# A nanobody against an abasic site processing protein

The site considered here, on an abasic site processing protein from Schleiferilactobacillus, poses a problem of mixed chemistry. A helix lies beside a set of strands, and nonpolar side chains are interspersed with histidines, acids and exposed backbone. A binder has to cover the greasy patches while supplying partners for any polar groups it takes away from water. All structures and binding outcomes below are computed, and none is measured.

Target sequence: MCGRFYIDVRRNKRLREMADQLAAHDMPVKTGEVFPSDHTALIVPHDGKMALGSVVWGFPGFKPKQLIINARAESVMVKEMFKAPFTRERCVFPMSGFFEWTKDKEKNYFTDPEGHVLLVAGFLAHFPEGTRSIIMTTKPNATVAKVHDRMPLLIPHKDLKKWLFDTNYAVNRLTEEMADLNSTTDDPDAVLS

Starting nanobody: QVQLQESGGGLVQPGGSLRLSCAASGDDFSRMPVGWYRQAPGHQRELVAVKNTDGSTRYTESVKGRFTISRDNARKMVYLQMNSLKPEDTAVYYCNAFRIYRRPGYSAFVDYWGQGTQVTVSS

Here is the predicted structure of the unmutated complex.
């Protein structure tokens, strides 16, 4: 389950710019460690253009206060609650990296090998509680597999527009293998001297 | 669609003043919030000022009390009055208008930008 990620506005200029733009438009988002139910920065489609938005992470679950925070790429086209939202309104979660834990509860932080923003696939759906987002997951690459049996579905930067606007591309992406990542147990919140 | 064109940049001494203008074309200008951003060499573009359609304004801390954003909907103009200019105000200034999309649980925006106008503050 992919349930925690990081927005490093101290070290990442692009994410700081996004957070500042959202704040300037009265759309503040969680930075640092981001949890389910937080307002998260998203790249979303509007009228053929990419928009930057603030949306709550997690679909309302079957029980009160329950959240569904991930949708598996392997089943998104067959699950009734996911197929239509995935087809109609895809989004992207920009982030510095994400967390996963070993069975011994050791926290691992996964990042791009060159320090670029990770673009994580997602989609939106509409509920009585309002619009919500969900992170897509897939089989782990070799790096994440040492730690956990799932990882976020990553979108290459060059494919951002295709993911958002080309449903054939998006369906084909569901079965692609994910590029390698860096892994560390270092705390991204640590103050650098 | 909105198109924006800035003017009024130039060279000025510290303590001086400039007034930037931005001509807008296209429909719906009066229903769009407007703003000014700036970008110095080697820095990211940063917010300077925003004026919302309800008249409320927001300024970055370093320009509060020195800069004033205003608009004229009849002429489709946006202005930035810059007083008490400092060398650190040197940048390319960009006029901005934006569309806001809001529904329960969802807020998003799309920006429109001008080409920029250079402001240089030097002794």

Numbering is sequential along each chain and follows no antibody scheme. The starting nanobody engages through CDR3, which reaches from the target's helix, around H25, to strand residues such as H46, S54 and T131. Each variant is made from, and compared with, the best design so far, called the parent. Replacements are always in the binder.

## G105L and D111N

With G105L and D111N in CDR3, predicted binding falls far below the parent's. In the parent, G105 grazes the target near S54 and T131, and D111 hydrogen-bonds to the target's H25. The variant has no reliable modelled pose. Leucine may not fit where glycine does, but the pair cannot separate the two effects. Neither is kept.

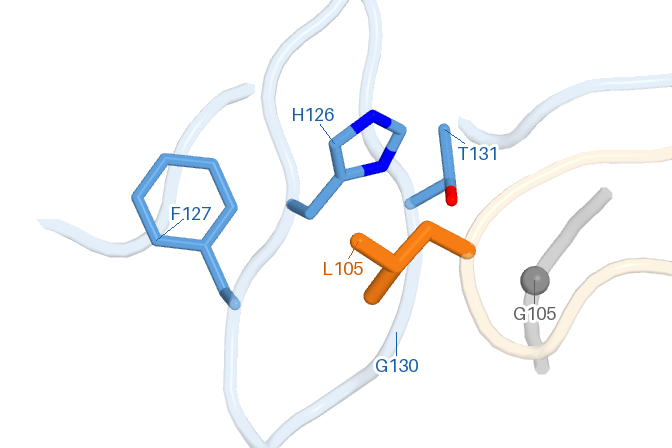
G105L near target H126, F127, G130 and T131, with the variant laid onto the parent's pose, the old side chain gray, the new one orange and target residues blue. In every panel, a dashed line is a polar contact in that particular model; only those that persist from model to model count as bonds in the text.

## Y101L

According to the model, Y101L in CDR3 probably leaves affinity about unchanged. Leucine rests against the target's H46 as tyrosine does, though binder Y106 loses its hydrogen bond to that histidine. In this parent, an aliphatic side chain seems to serve as well as the ring. The parent stays.

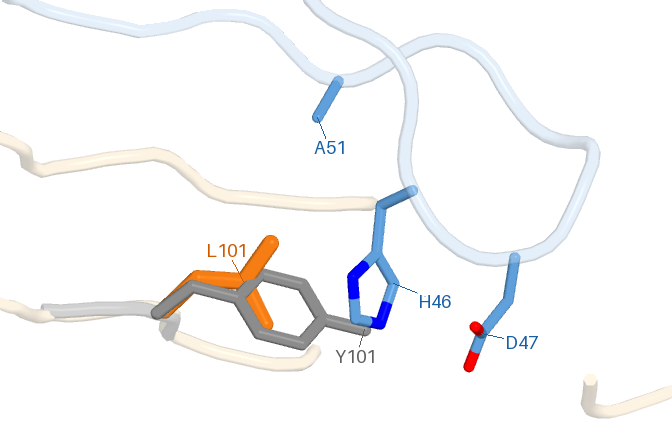
Y101L beside target H46, D47 and A51.

## S107P

The S107P variant is predicted to bind worse and is set aside. Proline preserves this CDR3 position's contact with target M27 and its backbone hydrogen bond to target S54. Nearby, binder R102 and P104 lose hydrogen bonds to the target's backbone, although R103 and Y106 gain contacts. Proline's rigid ring may shift the loop out of its preferred shape.

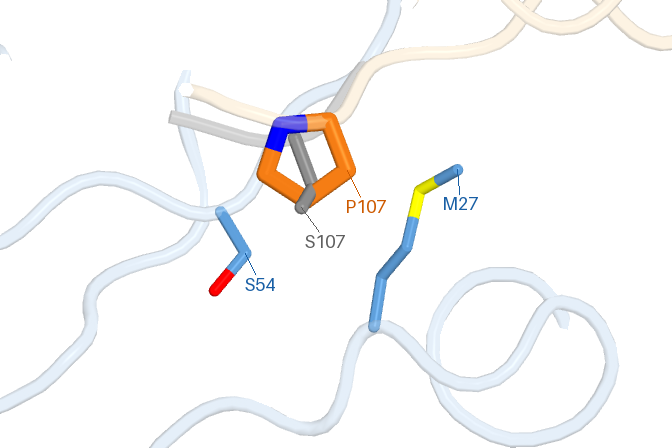
S107P with target M27 and S54.

## F98N and I100Y

After F98N and I100Y in CDR3, the modelled interface is plausibly more stable. Asparagine stays against the target's H25, as phenylalanine does. Tyrosine covers target H25 and M27 like isoleucine and adds a hydrogen bond to H25, while binder R99 gains a salt bridge to target D47. A histidine offers both a ring to pack on and nitrogens to pair with, which may suit tyrosine, but credit cannot be divided here. Both replacements enter the parent.

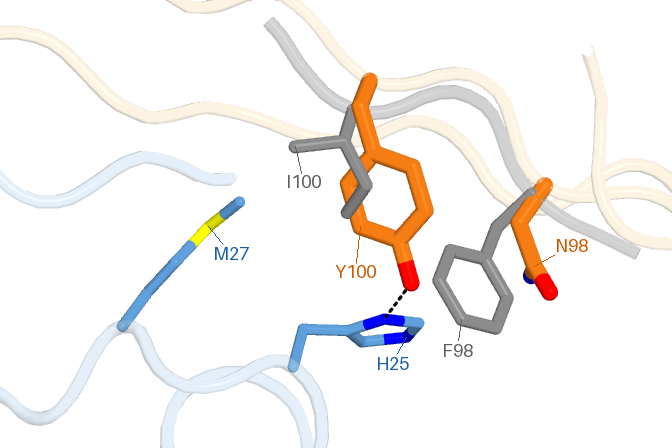
I100Y and F98N with target H25 and M27.

## D111N

D111N alone raises predicted binding and is carried forward. In this parent, D111 only brushes the target's Q21 and H25, whereas asparagine hydrogen-bonds to Q21. Binder framework residues Y37, G42 and Q44 also reach the helix, though the R99 salt bridge is lost. A neutral amide can both donate and accept, and may be easier to desolvate than a carboxylate. The result points to G105L as the likelier trouble in the earlier pair, although the parents differ.

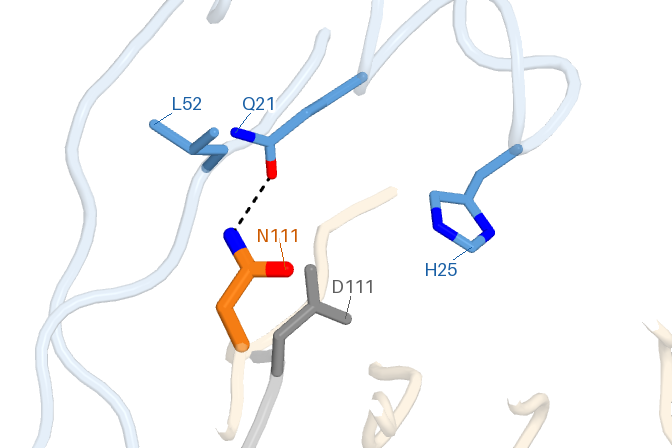
D111N near target Q21, H25 and L52.

## N98E and Y106L

The model suggests that N98E with Y106L lowers affinity, and neither is retained. Glutamate keeps the hydrogen bond that N98 now makes to target H25 but no longer packs against it. Y106, in CDR3, spans the target's V44, H46, V55, L124 and T131 and hydrogen-bonds to H46, while leucine reaches only V55 and T131. The reduced coverage is a plausible cause, though the new charge may contribute.

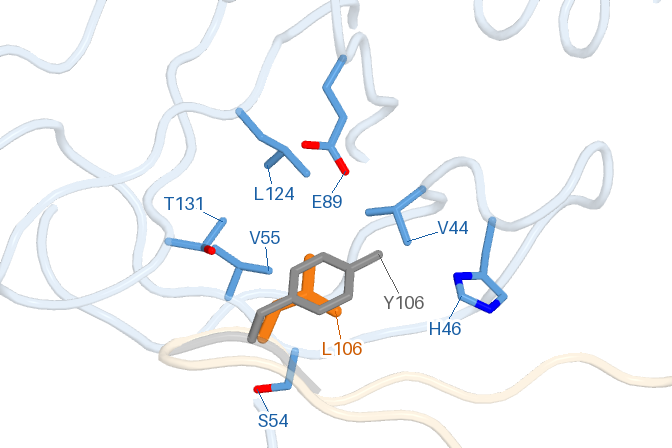
Y106L among target V44, H46, S54, V55, E89, L124 and T131.

## F109L

The F109L variant is expected to bind far worse and is dropped. F109 in CDR3 sits among the target's Q21, L22, H25, M27 and L52, with a backbone hydrogen bond to the last. With leucine, the complex cannot be placed with confidence. The broad, flat ring appears to bridge helix and strand in a way that a smaller hydrophobic group cannot.

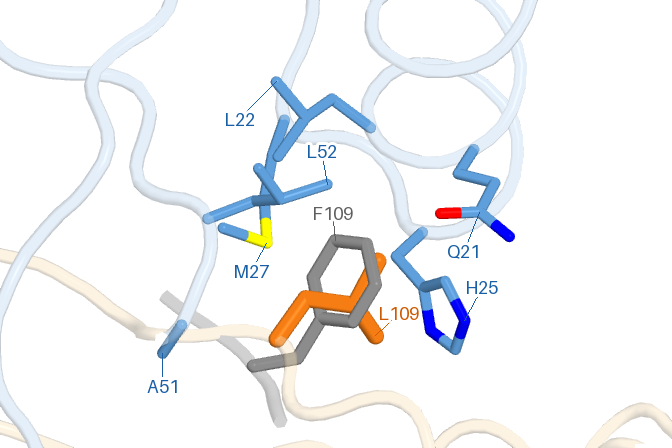
F109L among target Q21, L22, H25, M27, A51 and L52.

## N98V

With N98V, the modelled interface is plausibly as stable as before. Valine packs against target H25 but cannot reproduce asparagine's hydrogen bond. The binder's framework contacts through Y37, G42 and Q44 lapse, while its Q1 finds target D47. The bond from position 98 therefore seems dispensable. The parent keeps asparagine.

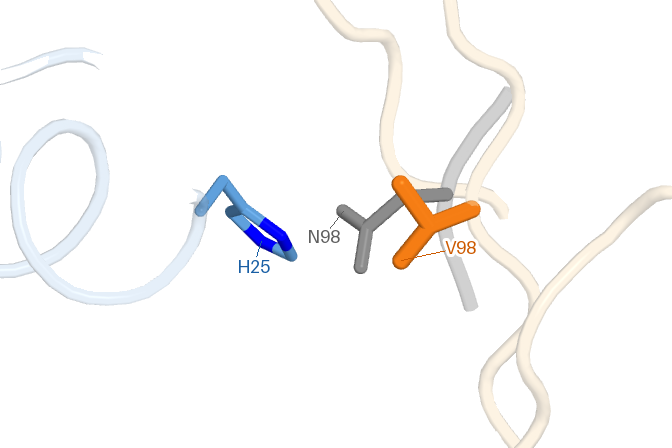
N98V beside target H25.

## Y101L on the current parent

Y101L, applied to this parent, lowers predicted binding and is not kept. Y101 now hydrogen-bonds to target D47 as well as lying against H46. Leucine preserves only the packing, and binder Y106 loses its hold on H46. The earlier parent had no bond from Y101 to D47, which may explain why the same replacement was neutral there.

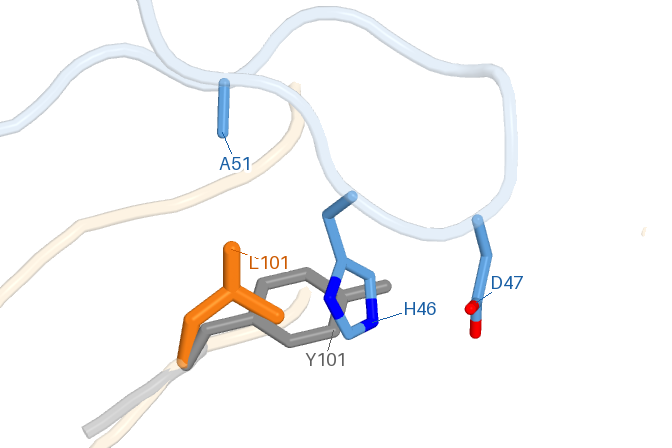
Y101L with target H46, D47 and A51.

## S107L

By the model's account, S107L probably lowers affinity sharply, so serine stays. Leucine still touches target M27, but the backbone hydrogen bond to target S54 disappears, as does the bond from binder Y101 to target D47. A bulky side chain here may force the loop to settle differently against the strand.

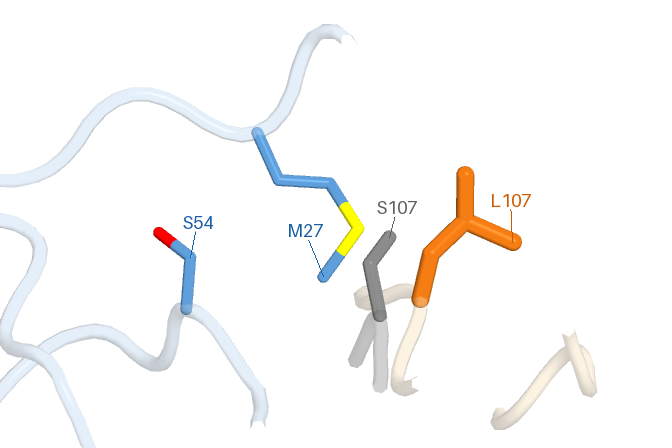
S107L with target M27 and S54.

## N52L

The N52L variant is predicted to bind far better and becomes the parent. In CDR2, asparagine makes no consistent contact, and leucine merely skims the target's A24, H25 and D26. Binder P33 comes to rest on H25, while Q44 and R58 lose hydrogen bonds to the target. These contacts do not account for so large a gain. Leucine may help by supporting the neighbouring loops around H25.

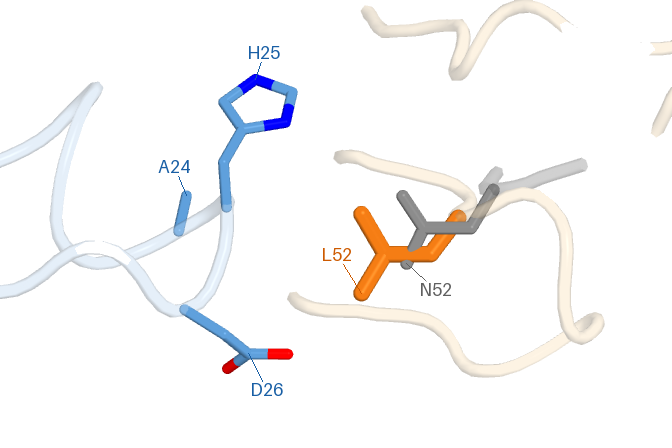
N52L near target A24, H25 and D26.

## Y100L

After Y100L, the modelled interface is plausibly much less stable, and the parent stands. Tyrosine hydrogen-bonds to target H25 and packs on H25 and M27, whereas leucine hardly reaches either. Binder Y101 also loses its bond to target D47. Ring and hydroxyl together seem well matched to this patch, which suggests that I100Y contributes to the earlier paired gain.

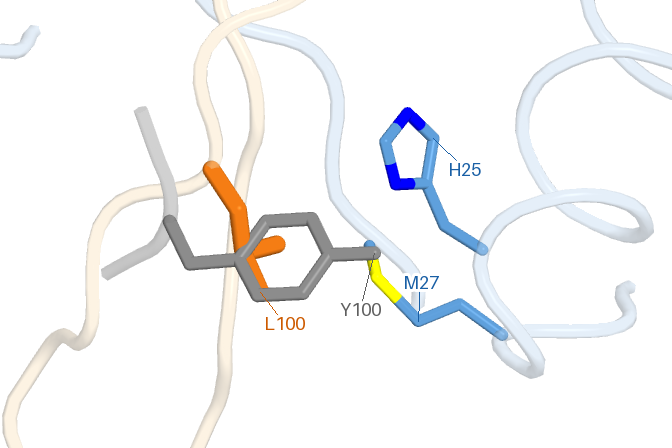
Y100L with target H25 and M27.

## L52N and Y101F

With L52N and Y101F, predicted binding drops steeply, and neither is adopted. Asparagine gives up leucine's light touch near target H25, and binder R58 loses a salt bridge to target D26. Phenylalanine stays on target H46 but has no hydroxyl for D47. Because L52N reverses a large gain, it could explain the fall alone, leaving the cost of Y101F unresolved.

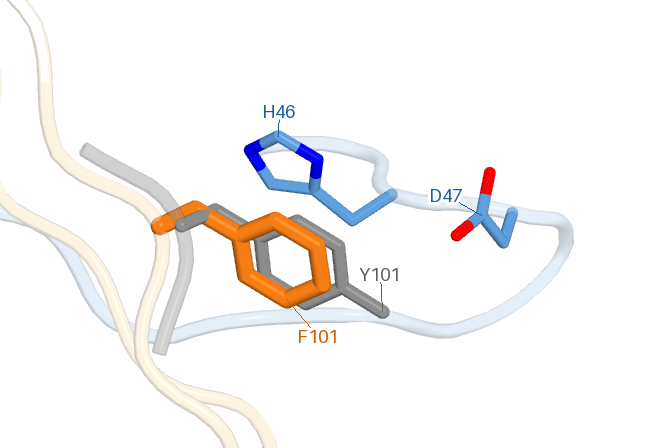
Y101F beside target H46 and D47.

## Y101W

The model indicates that Y101W probably costs a great deal of affinity, so tyrosine remains. Tryptophan packs on target H46 but makes no hydrogen bond to D47, and binder R45 loses a salt bridge to target E17. A larger ring does not seem to compensate for a well-placed hydroxyl.

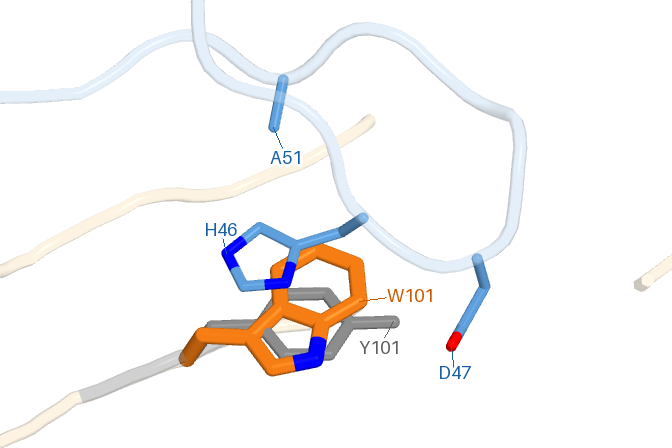
Y101W with target H46, D47 and A51.

## P33S and P104D

The variant with P33S in CDR1 and P104D in CDR3 is predicted to bind far worse and is discarded. Serine trades proline's packing on target H25 for a hydrogen bond. Aspartate keeps the backbone bonding to target T131 and adds packing and a hydrogen bond to H126. Elsewhere, binder Y101 and R103 lose bonds to target D47 and T131. Removing the prolines may loosen the loops by more than the new bonds repay, but neither replacement is isolated.

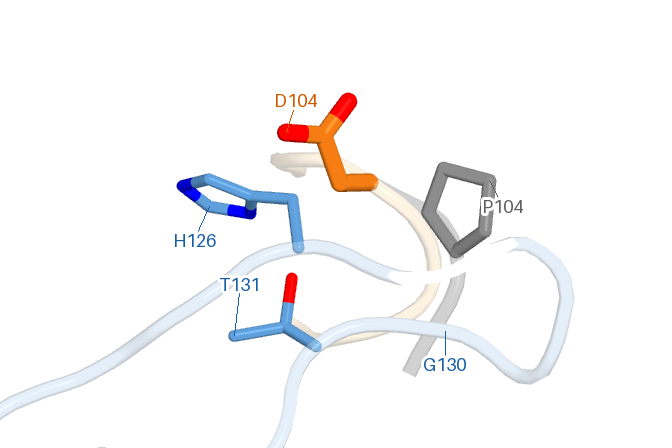
P104D near target H126, G130 and T131.

## Y106D

After Y106D, the computed interface is plausibly far less stable, and the replacement is not kept. Of tyrosine's contacts with target V44, H46, V55, L124 and T131, aspartate retains only T131. A short, charged side chain is poorly suited to this largely nonpolar hollow. As with leucine, the loss of the ring's reach probably matters.

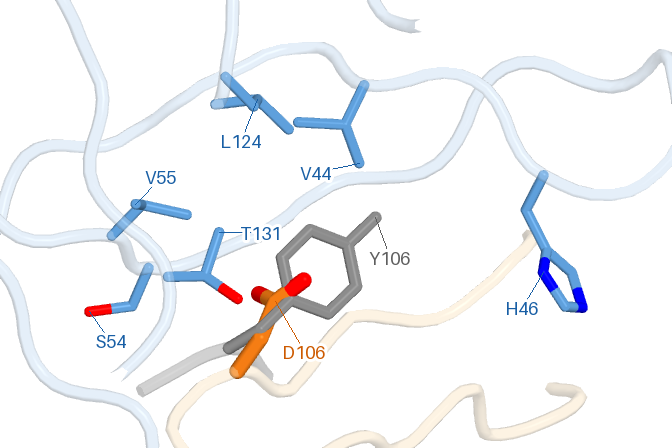
Y106D among target V44, H46, S54, V55, L124 and T131.

## L52G and F109I

With L52G and F109I, predicted binding is far below the parent's, and both are dropped. No dependable pose emerges. Glycine removes the CDR2 side chain near target H25, and isoleucine replaces the ring lodged among target L22, M27 and L52. The result echoes F109L, though either replacement could be responsible.

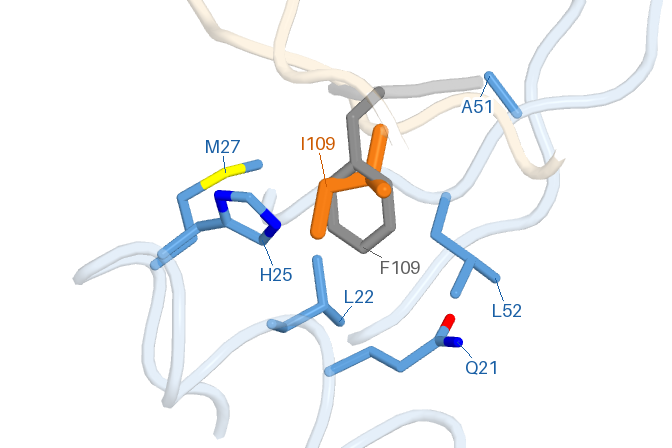
F109I among target Q21, L22, H25, M27, A51 and L52.

## Y100H and S107F

In the model, Y100H with S107F probably lowers affinity greatly, leaving the parent in place. Histidine still engages target H25 but loses M27. Phenylalanine keeps the backbone bond to target S54 and spreads from M27 onto L22 and H25, while binder F109 loses M27 and Y106 loses target V44. The new ring may displace better-placed neighbours, though its effect cannot be separated from that of Y100H.

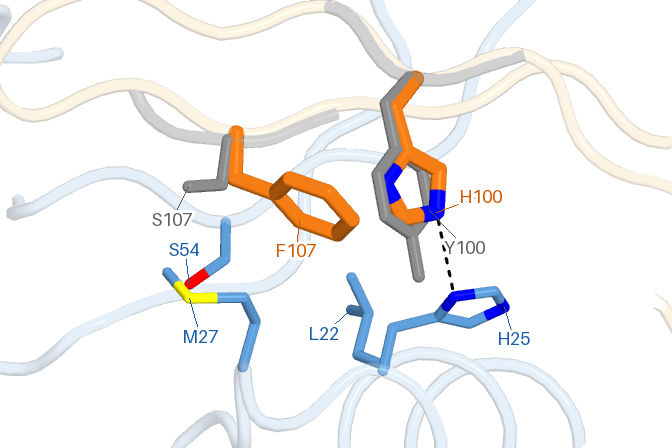
S107F and Y100H with target L22, H25, M27 and S54.

## The resulting design

The best design carries N52L, F98N, I100Y and D111N. It is predicted to bind far better than the starting nanobody, with a confidently modelled interface.

Its sequence: QVQLQESGGGLVQPGGSLRLSCAASGDDFSRMPVGWYRQAPGHQRELVAVKLTDGSTRYTESVKGRFTISRDNARKMVYLQMNSLKPEDTAVYYCNANRYYRRPGYSAFVNYWGQGTQVTVSS

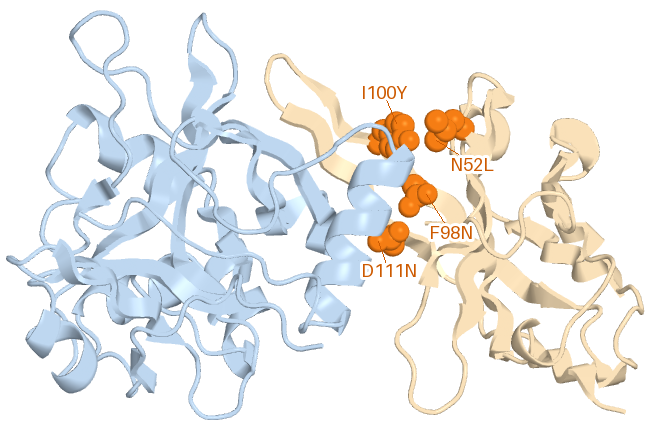
The whole final complex, with the target pale blue, the binder pale orange and the side chains that differ from the start as orange spheres.

## What this target wants from a binder

The predictions favor an interface carried by aromatic side chains in CDR3. Binder F109 fills the space among target L22, H25, M27 and L52, and Y106 covers the strand surface around target V44, V55 and L124. Binder Y100 and Y101 combine packing with hydrogen bonds, to target H25 and D47 respectively, although the preference for Y101 appears only in parents that make its bond.

Around these anchors, the predictions favor a neutral amide at binder position 111, facing target Q21, and leucine at binder position 52, despite its slight contact. Position 98 accepts asparagine or valine. Serine suits position 107, where the loop's backbone pairs with the target's strand. Binder G105, P33 and P104 are prudently left alone, though they are tested only in paired replacements.

The changes to avoid are smaller aliphatic groups in place of the anchoring rings, a short acid at 106, tryptophan at 101, and bulk or proline at 107. An added contact is no guarantee of better predicted binding, particularly when the rest of the loop gives up contacts in exchange.